Mutating an antibody Fv against a Chlamydiota transposase/invertase

The starting design is an antibody Fv that lies across helices and the C-terminal tail of its target, a TIGR01784-family transposase/invertase sequence from Chlamydiota. All structures and binding changes here are computed, not measured.

Target: MDNKAARAQEIYEAEVNVKNAKAEGKAEGKAEGKAEGEAIGIEKGKIEVAKQLLQNGVGIDVIARSTGLSKEQIEGLQKHTLEEPSVVNF

Starting design: VH: QVQLPESGPRLVKPSETLSLTCSVSGESISSSNLVWTWIRQHPGKGLEWIGNIKVSKPPYYSPSLKTRLTISIDTSKNQFYLRLNSATAADTAVYYCARMRIRGLYSGGQAAKIDVWGQGTTVTVSS VL: DIVMTQSPLSLPVTPGEPASISCRSSQSLVFSDGLNYLDWYLQKPGQSPQLLIYLNFLRYSGVPDRFSGSGSGTYFTLKISRVEAEDVGVYYCMQLIQRPFTFGQGTKVEIK

Numbering runs sequentially along each chain. Binder residues are marked VH or VL, and unmarked residues belong to the target.

The tail's Phe90 nestles among VH Val35, Tyr60, Met100, Ile102 and Ala112 and VL Leu96 and Phe101. On a target helix, Glu36 forms salt bridges with VH Arg103 and VH Lys113 and a hydrogen bond with VL Tyr54, while Ile40 meets CDR-H3 and CDR-L2. Each mutant is compared with the parent sequence, the best design up to that point.

What does VL S28L do in CDR-L1? Computed binding is essentially unchanged. The serine only grazes His80, whereas the leucine rests against Thr81, and VH Ser107 loses its hydrogen bond to Lys44. The gain and loss may cancel, and the parent sequence stays.

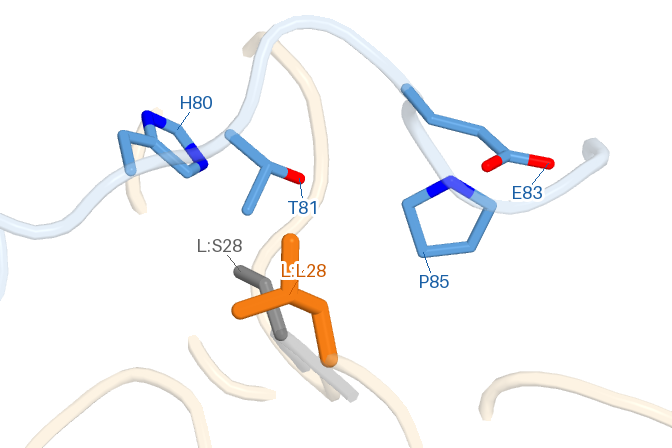
VL S28L near His80, Thr81, Glu83 and Pro85, with the old side chain gray, the new one orange and target residues blue. In every panel, a dashed line is a polar contact in that particular model; the text follows the consensus of the predictions, so the two can differ.

How does VH Y60D/R103T fare? It is expected to bind about as well as the parent sequence and is not kept. In CDR-H2, aspartate gives up the tyrosine's packing against Asn89 and Phe90. In CDR-H3, threonine loses the arginine's salt bridge to Glu36 and hydrogen bond to the Gly33 backbone. However, both the threonine and the VH Gly104 backbone now hydrogen-bond to Glu36, which may compensate.

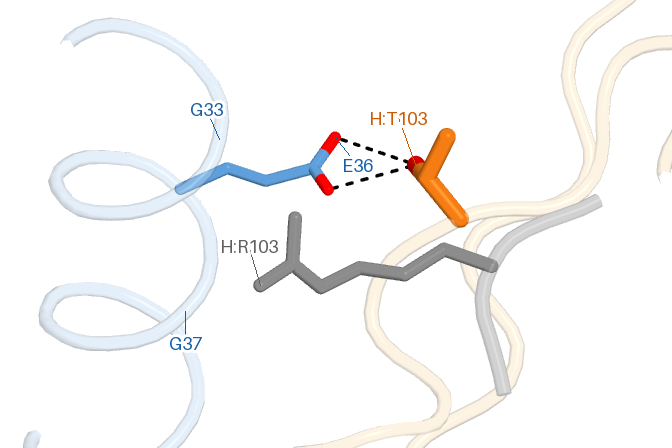
VH R103T beside target Gly33, Glu36 and Gly37.

What happens when VH G109Q adds a side chain to CDR-H3? Computed binding goes up. Glycine makes no lasting target contact, but glutamine reaches the Val88 backbone with a hydrogen bond. Securing the tail this way seems to outweigh losing the bond between VH Ser107 and Lys44. This mutant becomes the parent sequence.

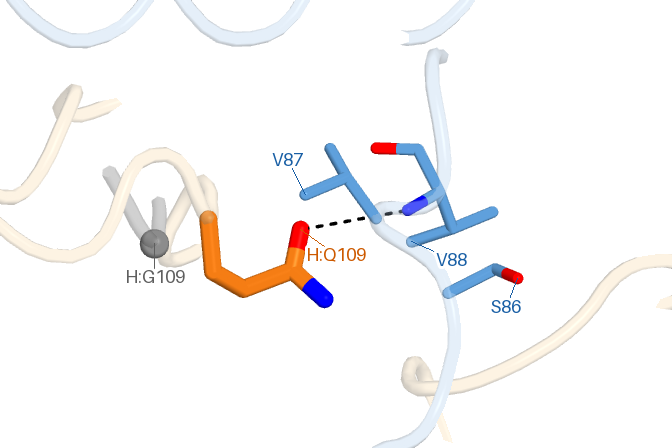
VH G109Q with target Ser86, Val87 and Val88, the old binder superimposed on the new pose.

What about VL L35F, in CDR-L1? This mutant is expected to be a stronger binder. Leucine leans on Lys44, while phenylalanine spreads over Ile40, Glu43, Lys44 and Ile47, and VH Tyr106 now meets Lys44 too. The broad ring probably suits a helix face made of isoleucines and the carbon stems of charged side chains. The mutation is carried forward alongside VH G109Q.

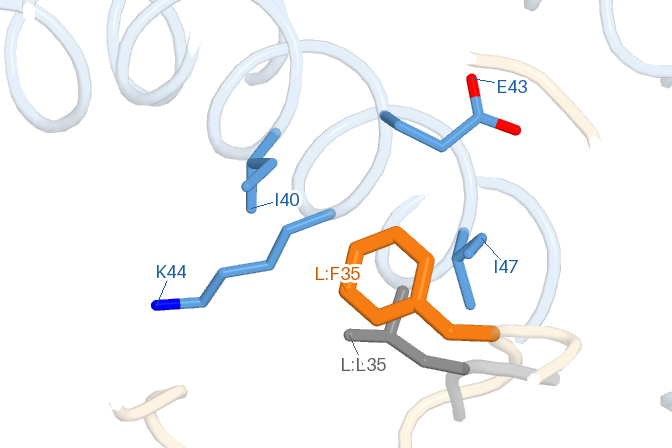
VL L35F with target Ile40, Glu43, Lys44 and Ile47.

How does the interface respond to VH A112T in CDR-H3? Computed binding goes down sharply. Alanine sits against Phe90, but threonine finds no stable target contact. The pose shifts, and VH Arg103 loses its salt bridge to Glu36 and approaches the similarly charged Lys44. The space beside Phe90 may be too tight for a branched side chain, and alanine stays.

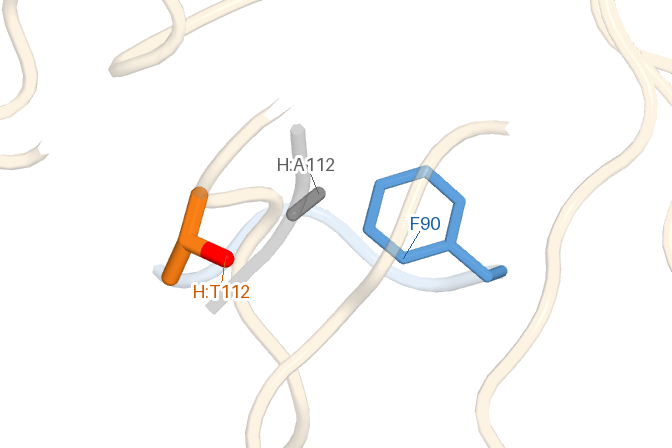
VH A112T and target Phe90.

What follows from VL F35S? The mutant is expected to be a much weaker binder and is dropped. It has no reliably predicted pose, so its contacts cannot be read. With phenylalanine ahead of leucine and far ahead of serine, the likely requirement is a large nonpolar surface over the helix from Ile40 to Ile47.

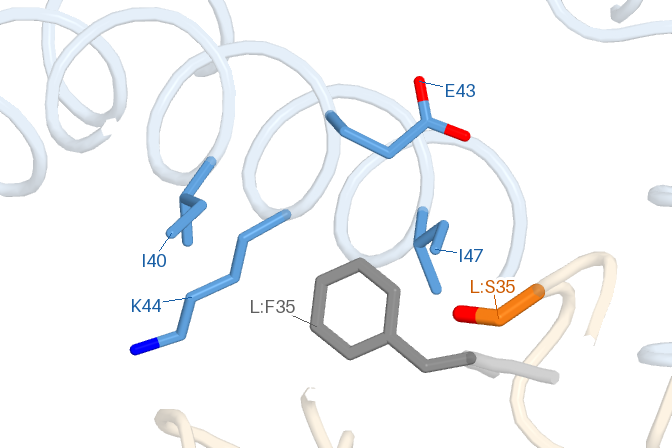
VL F35S with target Ile40, Glu43, Lys44 and Ile47.

What does VL G34R/F57S do across CDR-L1 and CDR-L2? Computed binding falls a long way. Where glycine only brushes Ile47 and Leu77, arginine lies against them and hydrogen-bonds to Thr81 and the Gly76 and Lys79 backbones. Serine trades the phenylalanine's packing on Glu43 for a hydrogen bond. Elsewhere, VL Tyr54 loses its bond to Glu36 and VL Leu96 leaves Phe90. The new polar contacts apparently cannot repay the losses, though neither mutation can be blamed alone. Both are discarded.

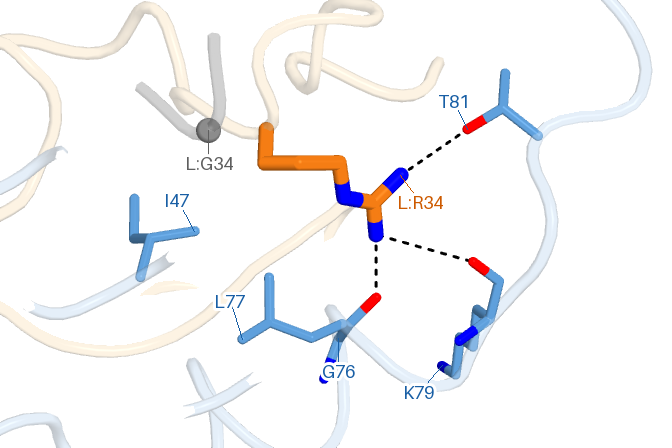
VL G34R among target Ile47, Gly76, Leu77, Lys79 and Thr81.

How does VL L55R in CDR-L2 compare? A far weaker binder is expected, so leucine is retained. The leucine presses against Ile40, which the arginine hardly reaches. The pose moves, separating VH Val35 from Phe90 and VH Tyr60 from Asn89. A charged group is probably a poor partner for this hydrophobic spot.

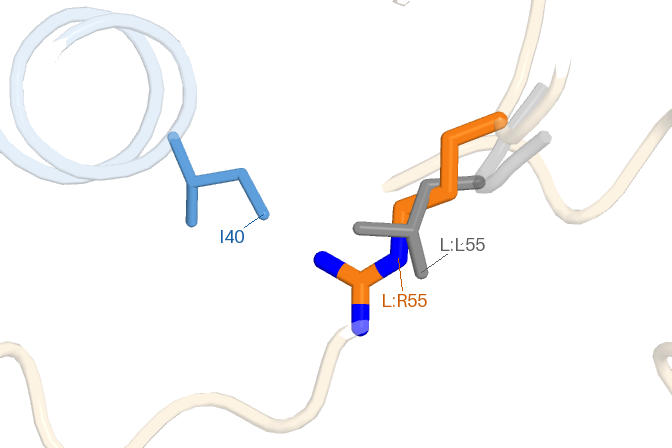
VL L55R and target Ile40.

What comes of VH Q109N/VL Y54R? Computed binding goes down, and the parent sequence stands. The shorter asparagine loses the Val88 backbone bond and merely skims Val87. In the VL framework, arginine replaces the tyrosine's hydrogen bond to Glu36 with a salt bridge, while VL Phe35 loses Ile47 and VL Leu55 loses Ile40. Either mutation, or both, could be responsible.

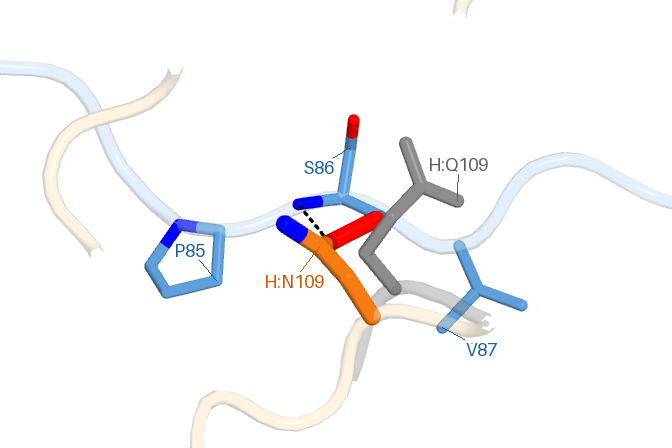
VH Q109N with target Pro85, Ser86 and Val87, the old binder superimposed on the new pose.

What if VL F57H exchanges one ring for another? Computed binding drops steeply. Phenylalanine lies against Glu43, but the smaller, more polar histidine makes only glancing contact. VH Tyr60 also loses Asn89 and Phe90, and VL Phe35 loses Lys44. A hydrophobic ring here may steady the wider interface, which would also fit the earlier mutant containing VL F57S. Phenylalanine remains.

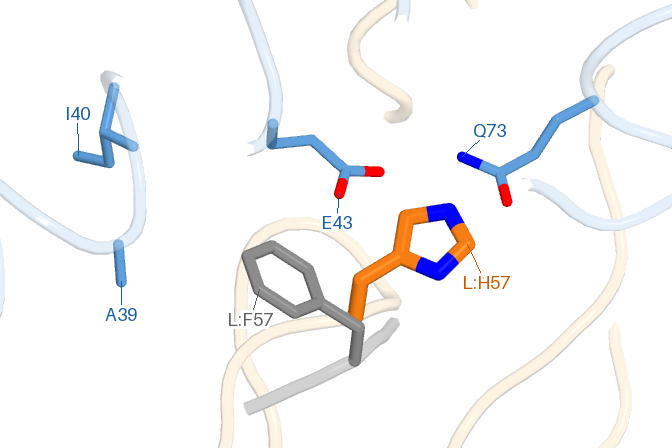
VL F57H with target Ala39, Ile40, Glu43 and Gln73.

What is the effect of VH K113T in CDR-H3? The mutant is expected to be a weaker binder and is set aside. The lysine's salt bridge to Glu36 disappears, and threonine offers no persistent contact in return. The pose shifts and VH Tyr60 comes off the tail, suggesting that this charge pair helps position the Fv.

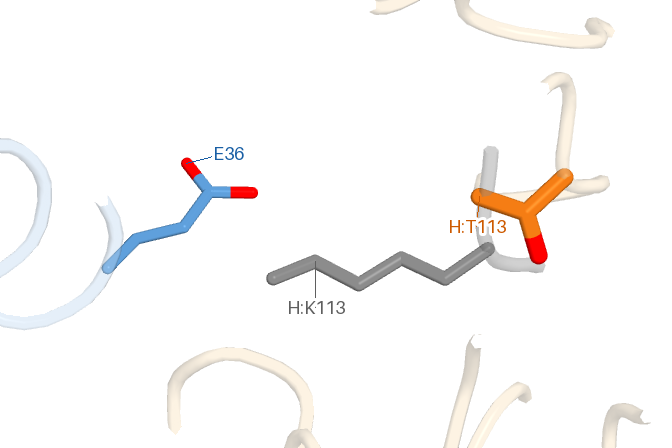
VH K113T and target Glu36.

How does VL Y54K perform on its own? Computed binding goes down, so tyrosine stays. Like arginine before it, lysine forms a salt bridge with Glu36 in place of the hydrogen bond, but VH Leu105 and VL Leu58 lose Ile40. Since Glu36 already has positive partners, another may be worth less than a ring that supports the neighboring packing.

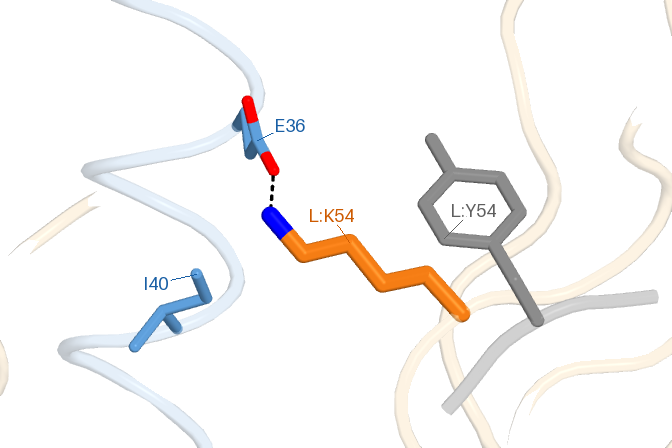
VL Y54K beside target Glu36 and Ile40.

Where does VH R101Y in CDR-H3 lead? It is expected to give a weaker binder and is not adopted. Neither side chain consistently touches the target, so direct contacts do not explain the result. The pose changes, with VH Val35 and VH Tyr60 losing Phe90, so the arginine may help shape the loop.

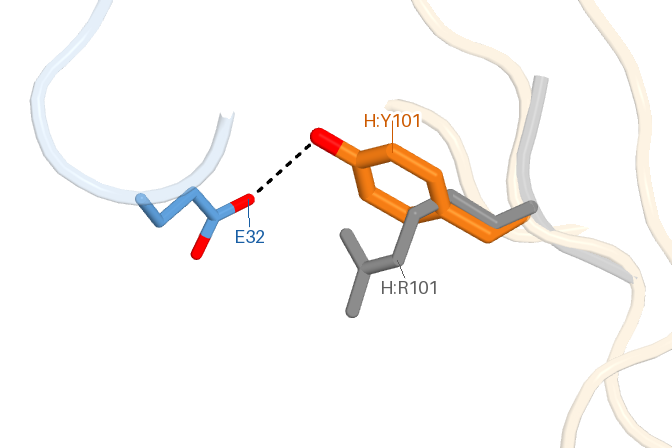
VH R101Y with target Glu32, the old binder superimposed on the new pose.

What happens with VL V30M/F31D in CDR-L1? Computed binding goes up. Valine scarcely meets Pro85, whereas methionine lies along Gln73, Gly76, Leu77 and His80, and its backbone hydrogen-bonds to His80. Aspartate gives up the phenylalanine's contact with Val87, keeps Pro85, and hydrogen-bonds to the side chain and backbone of Ser86. VH Gln109 also gains a bond to that backbone. The loop plausibly now holds both helix and tail, though the credit cannot be divided. Both mutations enter the parent sequence.

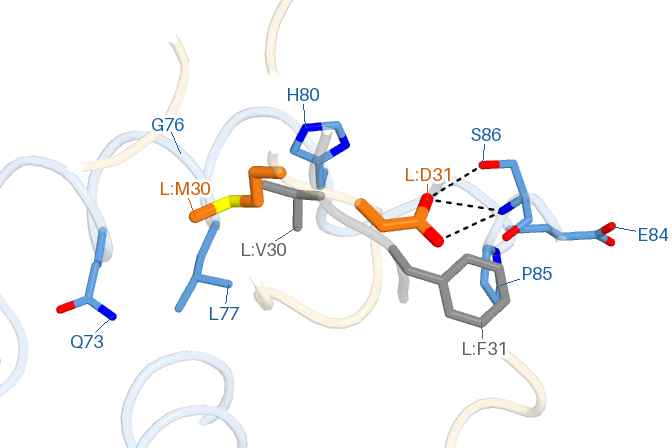
VL V30M/F31D with target Gln73, Gly76, Leu77, His80, Glu84, Pro85 and Ser86.

How does VL D31E/Y54R turn out? The mutant is expected to be a weaker binder, and neither mutation is kept. Glutamate preserves the charge but loses the Ser86 hydrogen bonds, perhaps because it is too long. Arginine again pairs with Glu36 while packing on Ile40 is lost. This matches the other positive replacements for VL Tyr54, so the glutamate's own cost is uncertain.

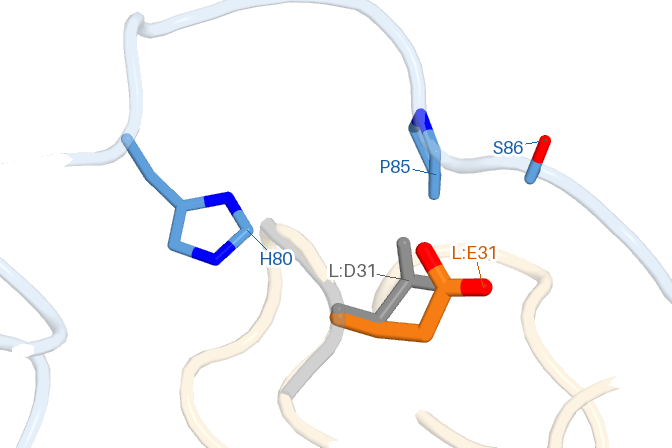
VL D31E near target His80, Pro85 and Ser86.

The best design overall combines VH G109Q with VL V30M/F31D/L35F. It is expected to be a much stronger binder than the starting design, and its interface is predicted with moderate confidence.

Final design: VH: QVQLPESGPRLVKPSETLSLTCSVSGESISSSNLVWTWIRQHPGKGLEWIGNIKVSKPPYYSPSLKTRLTISIDTSKNQFYLRLNSATAADTAVYYCARMRIRGLYSGQQAAKIDVWGQGTTVTVSS VL: DIVMTQSPLSLPVTPGEPASISCRSSQSLMDSDGFNYLDWYLQKPGQSPQLLIYLNFLRYSGVPDRFSGSGSGTYFTLKISRVEAEDVGVYYCMQLIQRPFTFGQGTKVEIK

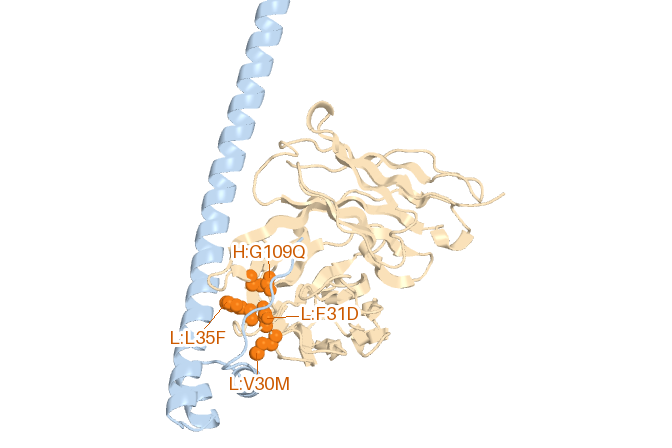
The final complex, with the target pale blue, the binder pale orange and side chains that differ from the start as orange spheres.

Along the target helix from Ile40 to Ile47, the predictions favor hydrophobic cover: phenylalanine at VL 35 and VL 57, and leucine at VL 55. At Glu36, they favor VH Lys113 and VL Tyr54, while VH Arg103 appears replaceable, at least together with VH Tyr60. For the tail, they favor a largely nonpolar pocket around Phe90 with a small alanine at VH 112, and a glutamine at VH 109 that reaches the backbone. VL Met30 and VL Asp31 are favored as a pair, packing near Leu77 and hydrogen-bonding to Ser86.

The predictions argue against polar or charged replacements in the hydrophobic cover, extra bulk at VH 112, a positive charge at VL 54, and tyrosine in place of VH Arg101. A new salt bridge or hydrogen bond tends to raise computed binding only when the surrounding packing largely survives.